# Engineering a nanobody against a four-helix bundle protein

The target is a four-helix bundle protein from Planctomycetota.

Target sequence: MGRIKGDLRERSFQFAVAIVKLVDGFPHGTKGWTIGKQVLRSGTAVGANIFEADHSMTDADFAHECSIARKEASETQYWLQLCCETGLASSDCTSTLIDEASELTRILGAIVRTTQEYIARKNE

Starting nanobody, numbered sequentially along the chain: QVQLVESGGGLVQAGGSLRLSCTASGYISSMSMMAWYRQAPGKERELVAAIITEYATNYADSVKGRFTISRDNTKNTVSLQMDSLKPEDTAVYYCNAVYKTPGKRKKKDFWGQGTQVTVSS

All structures and outcomes described here are computed predictions, and none has been verified by measurement.

## The CDR loops and the target helix from Ala110 to Arg121

Round 1 makes T53L in CDR2, where the binder's Thr53 only grazes target Ala110. Predicted binding is greatly weakened relative to the starting design, which remains the baseline. The variant has no reliable placement on the target, perhaps because leucine needs more room than threonine beside the helix.

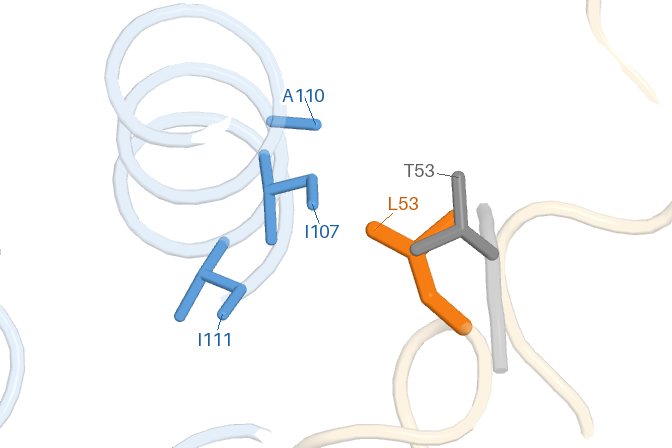
T53L beside target Ile107, Ala110 and Ile111, with the old side chain in gray, the new one in orange and target residues in blue. The close-ups each come from a single predicted structure, whose polar contacts are dashed; the text follows the consensus of the predictions, so the two can differ.

Round 2 makes S32Y+N96E. Ser32 in CDR1 has no lasting target contact, and Asn96 in CDR3 lightly touches target Arg121. The variant is predicted to associate far less readily than the baseline and is set aside. Its pose is uncertain, so neither edit can be singled out. An acidic side chain near an arginine does not guarantee a useful salt bridge.

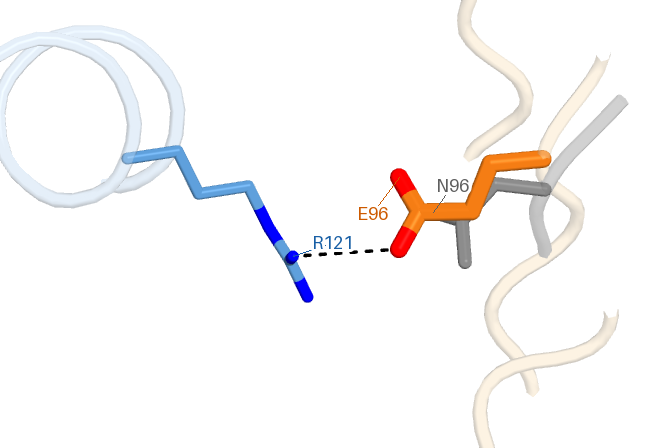
N96E with target Arg121.

Round 3 makes V98T in CDR3, where Val98 rests against target Arg121. The edit appears detrimental to predicted binding, so valine stays. Thr98 holds no steady contact. Elsewhere, the binder gains a backbone hydrogen bond from Thr57 to target Lys5 and loses one from Ala60 to target Tyr118. Threonine resembles valine in shape but replaces a methyl with a hydroxyl, which probably suits arginine's hydrocarbon stem less well.

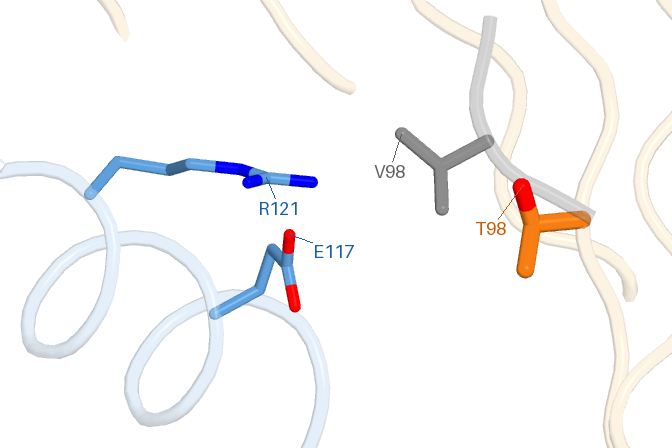
V98T with target Glu117 and Arg121.

Round 4 makes N96S, shortening the asparagine that brushes target Arg121. This edit is predicted to strongly disfavor binding and is dropped. Ser96 has no stable contact, binder Met33 leaves target Thr114, and binder Lys107 no longer sits near the like-charged Arg121. So large a penalty for so light a contact suggests that Asn96 helps position its neighbors.

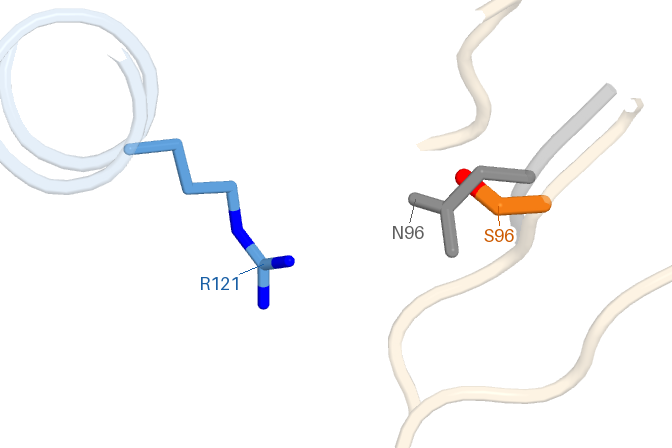
N96S with target Arg121.

Round 5 makes I52W in CDR2, where Ile52 lies against target Ala110, Arg113 and Thr114. The edit is modelled as strongly affinity-reducing, and isoleucine is retained. No dependable pose emerges. The broad indole ring probably cannot fit where the loop already meets the helix closely.

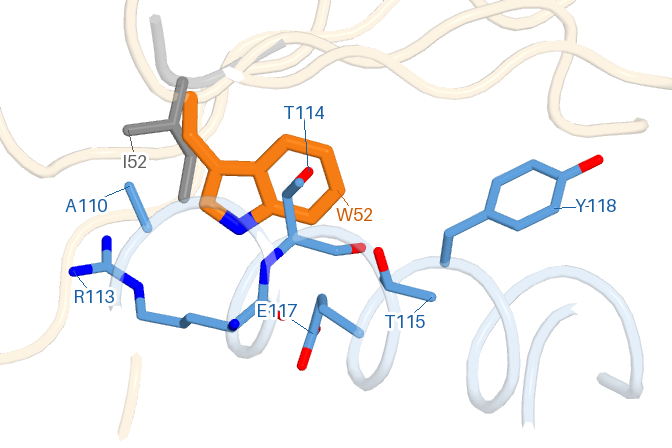
I52W overlaid on the earlier pose, with target Ala110, Arg113, Thr114 and Tyr118.

Round 6 makes I51S+Y59M in CDR2. Ile51 scarcely reaches target Thr114, while the backbone of Tyr59 hydrogen-bonds to target Tyr118. The pair is a predicted improvement and becomes the baseline.

Ser51 has no steady target contact and Met59 only skims Tyr118, but the whole pose shifts. Binder Met33 and Ala50 now pack against target Tyr118, and binder Met31 against target Ile107. In exchange, Met31 loses its backbone hydrogen bond to target Arg113, Met33 leaves target Glu117, and binder Tyr37 loses its hydrogen bond to target Arg121. The benefit seems to come from reseating the binder, and it cannot be assigned to either edit alone.

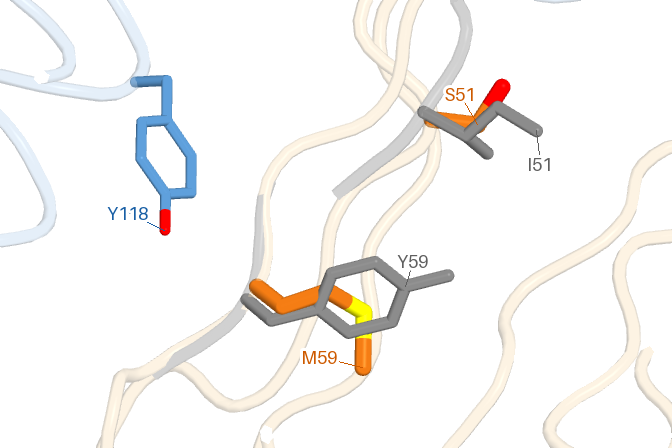
I51S+Y59M with target Tyr118, the old binder overlaid on the new pose.

## CDR2 between the target's helices and N-terminal loop

Round 7 makes T53L+D109A. Binder Thr53 now sits against target Ala110 and Ile111, and Asp109 in CDR3 forms a salt bridge with target Arg121. Computed binding is much weaker than that of the baseline, which stands. The variant cannot be placed with confidence. Removing the charge pair is plausibly costly, but T53L alone does great harm in round 1, so the contribution of D109A is unknown.

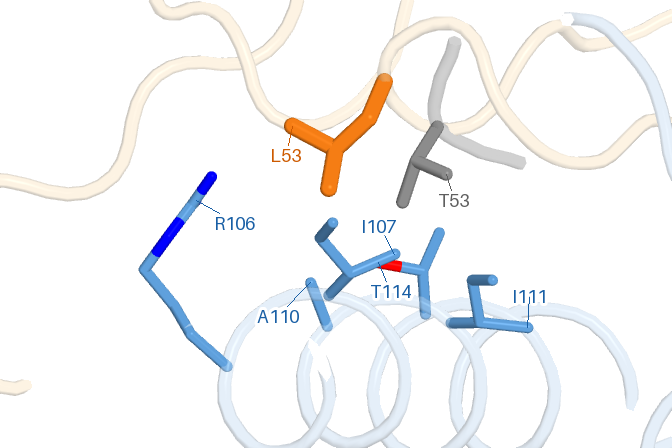
T53L with target Ile107, Ala110, Ile111 and Thr114.

Round 8 makes Y55R. Binder Tyr55 packs against target Leu8 and Ile107 and shares a main-chain hydrogen bond with target Lys5. The variant is expected to associate far less readily than the baseline and is discarded. Its contacts are unresolved, but a flexible, charged side chain is probably a poor substitute for a ring on this hydrophobic patch.

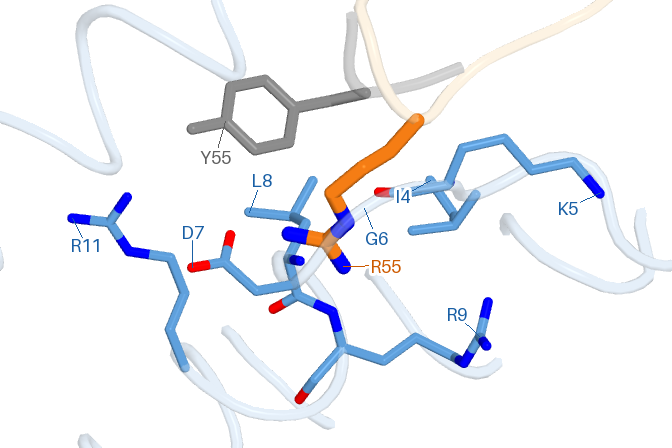
Y55R overlaid on the earlier pose, with target Lys5, Asp7, Leu8 and Arg11.

Round 9 makes Y55N, replacing the same ring against target Leu8 and Ile107 with a small amide. The edit appears highly detrimental to predicted binding, and tyrosine stays. Again there is no trustworthy pose. Since asparagine is neutral, lost packing is a likelier common explanation for both rounds than charge alone.

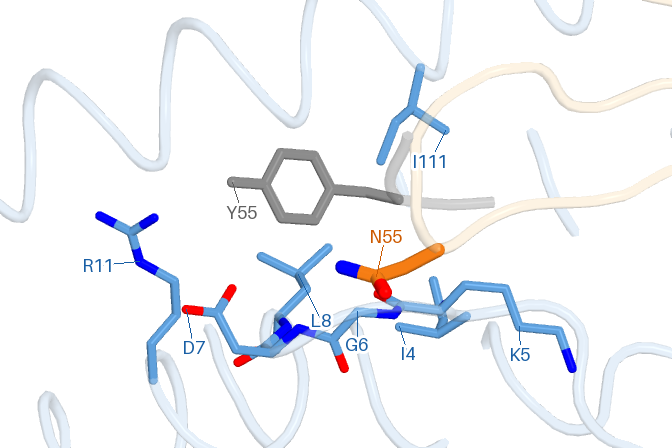
Y55N overlaid on the earlier pose, with target Lys5, Leu8, Arg11 and Ile111.

Round 10 makes M31L+Y55H. Met31 in CDR1 contacts target Ile107 and Ala110, while binder Tyr55 meets target Lys5, Leu8 and Ile107. Together the edits are predicted to disfavor binding, and neither is kept. Leu31 and His55 preserve these contacts, while binder Asn58 switches its hydrogen bond from target Arg3 to target Asp59. The contacts do not readily explain the decline, although the surviving pose suggests that a ring at position 55 helps seat the loop.

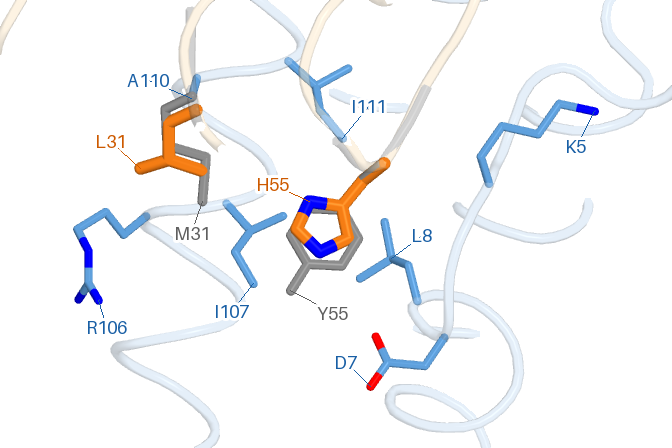
M31L+Y55H with target Lys5, Leu8, Ile107 and Ala110.

Round 11 makes T53Y+A56R. Binder Thr53 lies on target Ala110 and Ile111, and binder Ala56 on target Phe62. The pair is modelled as sharply affinity-reducing, leaving the baseline in place. No clear binding arrangement is found. Both edits put large side chains where small ones already reach the target, so either could crowd the interface.

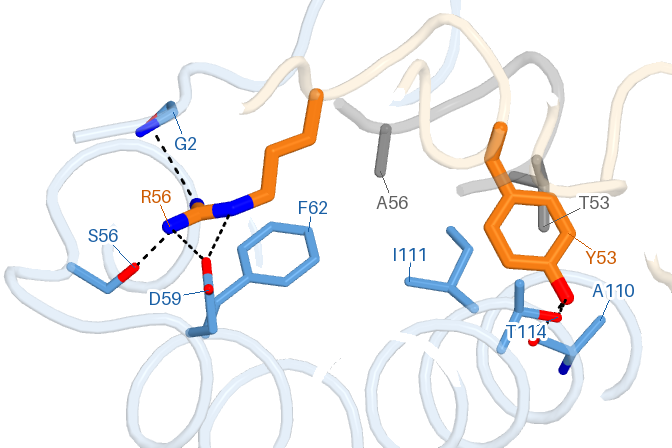
T53Y+A56R with target Asp59, Phe62, Ala110 and Ile111.

Round 12 makes A56P+T57N. Binder Ala56 touches target Phe62, and neighboring Thr57 leans on target Lys5 while hydrogen-bonding backbone to backbone with target Arg3. The prediction is a large regression from the baseline, so both edits are dropped. The pose is uncertain. Proline might distort the backbone that pairs with the target loop, or asparagine might support an extended chain less well than threonine does.

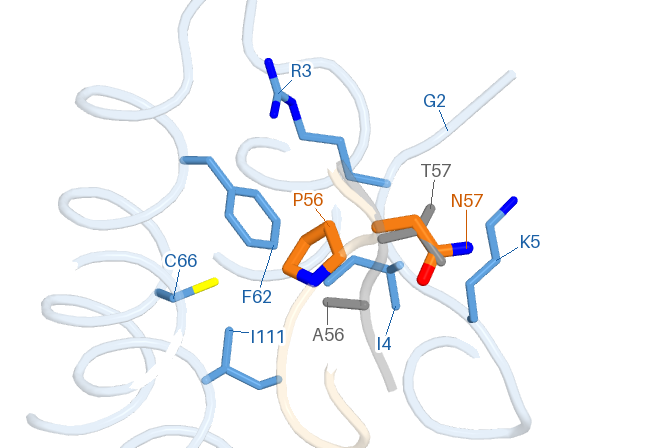
A56P+T57N overlaid on the earlier pose, with target Arg3, Lys5 and Phe62.

## The surfaces facing target Arg3, Tyr118 and Arg121

Round 13 makes V98F+K100F in CDR3. In this baseline Val98 makes only glancing contact with target Arg121, and Lys100 has no regular partner. Predicted binding is greatly weakened, and the baseline holds. Without a reliable pose, the effect of added bulk at either position cannot be separated from that of losing lysine's charge.

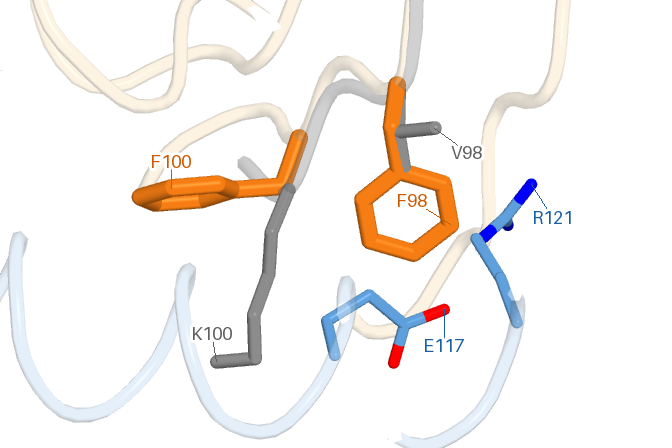
V98F+K100F overlaid on the earlier pose, with target Glu117 and Arg121.

Round 14 makes N58W in CDR2, where Asn58 hydrogen-bonds to target Arg3 and rests on target Tyr118. The variant is predicted to associate much less readily than the baseline and is not carried forward. It finds no convincing placement, possibly because rigid, bulky tryptophan cannot fit beside Tyr118.

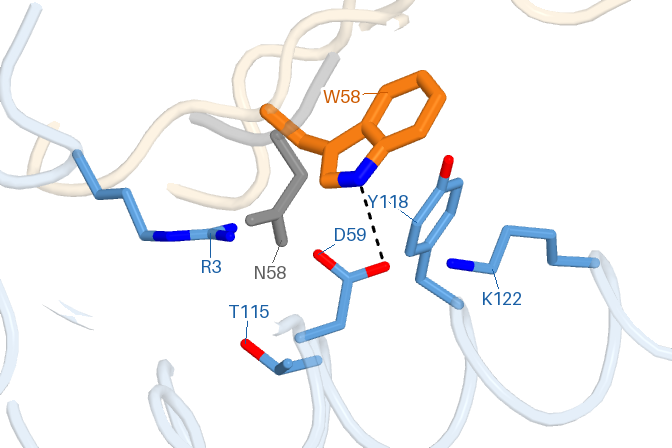
N58W with target Arg3, Asp59, Thr115 and Tyr118.

Round 15 makes T57V+V98F. Binder Thr57 pairs with the backbone of target Arg3 and touches target Lys5, while binder Val98 just reaches target Arg121. The combination appears beneficial to predicted binding and becomes the baseline.

Val57 keeps threonine's contacts and adds packing against Arg3. Phe98 lies across target Glu117 and Arg121, although binder Met31 loses target Ile107. Valine probably preserves the backbone pairing because it shares threonine's β-branched shape, and the phenyl ring can cover the stems of the two charged residues. Neither edit is tested alone, but the result suggests that the penalty in round 13 depends on K100F or on the combination.

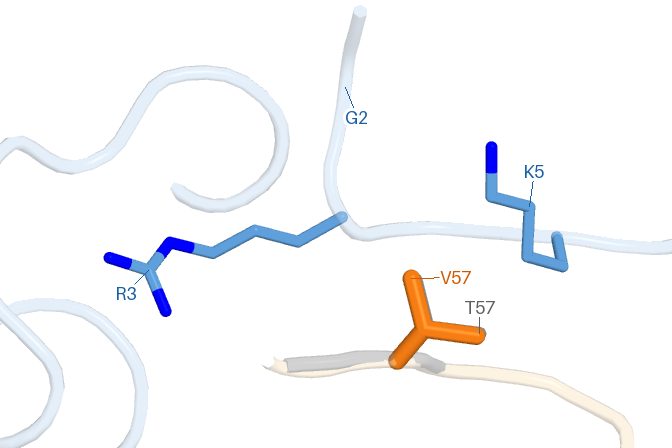
T57V with target Gly2, Arg3 and Lys5.

Round 16 makes T53W+N58Y. Binder Thr53 contacts target Ala110 and Ile111, and binder Asn58 spans target Arg3 and Tyr118. These edits are expected to strongly disfavor binding, so the baseline is unchanged. The variant has no dependable pose. Crowding at either site would agree with earlier rounds, though the two effects cannot be separated.

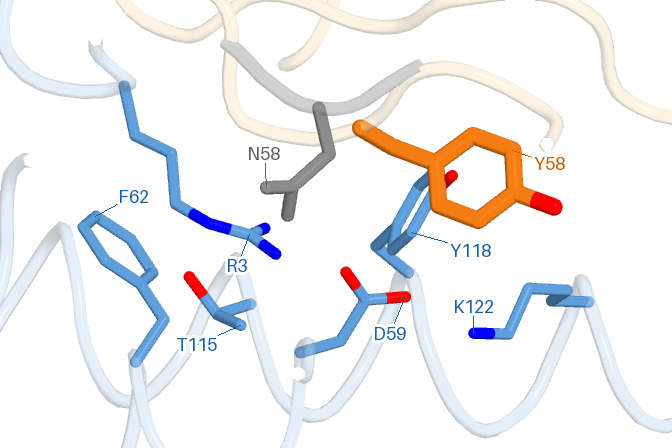
N58Y overlaid on the earlier pose, with target Arg3, Phe62, Thr115 and Tyr118.

Round 17 makes N58M, again replacing the amide that bonds to target Arg3 and lies against target Tyr118. The edit is modelled as affinity-enhancing and joins the baseline. Met58 gives up the hydrogen bond and packs among target Phe62, Thr115 and Tyr118. Binder Ile52 gains contact with target Ile111, while binder Lys107 loses its salt bridge to target Glu117. Slender, flexible methionine probably fills a largely nonpolar space that large rings cannot enter.

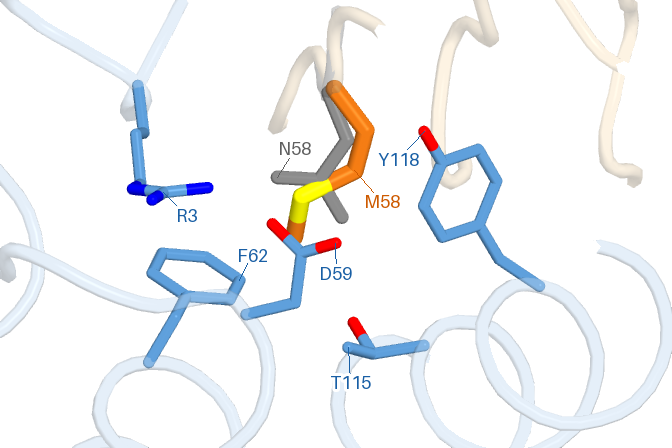
N58M with target Arg3, Phe62, Thr115 and Tyr118.

## The interface as a whole

The best design carries I51S+T57V+N58M+Y59M+V98F. It is predicted to bind far better than the starting nanobody, and its interface is modelled with confidence.

Final sequence: QVQLVESGGGLVQAGGSLRLSCTASGYISSMSMMAWYRQAPGKERELVAASITEYAVMMADSVKGRFTISRDNTKNTVSLQMDSLKPEDTAVYYCNAFYKTPGKRKKKDFWGQGTQVTVSS

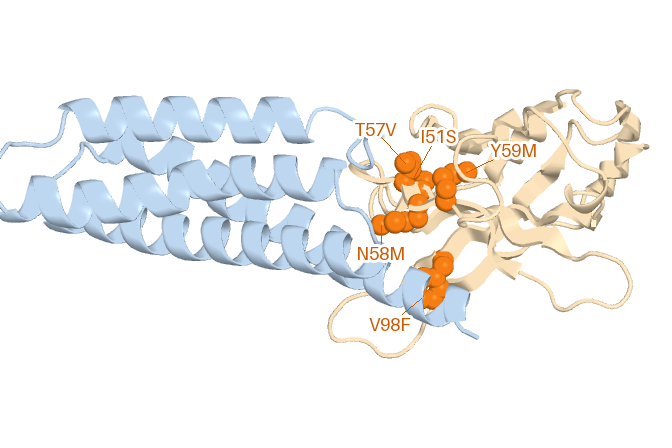
The final complex, with the target in pale blue, the binder in pale orange and side chains that differ from the start as orange spheres.

The predictions favor a closely fitted, mostly nonpolar CDR2. Binder Ile52 and Met58 together cover target Phe62, Ile111, Thr114, Thr115 and Tyr118, and binder Met33, Leu47 and Ala50 also gather around Tyr118. Small residues suit binder positions 53 and 56. Tyrosine is preferred at 55, against target Leu8, Ile107 and Ile111, and a β-branched residue seems to suit 57. The backbones at 55 and 57 hydrogen-bond to the target's N-terminal loop.

In CDR3, the favored arrangement surrounds target Arg121 with a hydrogen bond from Asn96, nonpolar packing from Phe98 and a salt bridge from Asp109. Binder Ser51 and Met59 are best kept as a pair, since they accompany the shift in pose.

The predictions argue against enlarging binder position 53, placing tryptophan at 52 or 58, removing the ring at 55, shortening Asn96 or putting polar threonine at 98. Arginine or proline at 56 and phenylalanine at 100 are also suspect, though each is tested only alongside another edit. Added hydrophobic surface appears to help against this target only where its shape fits the space available.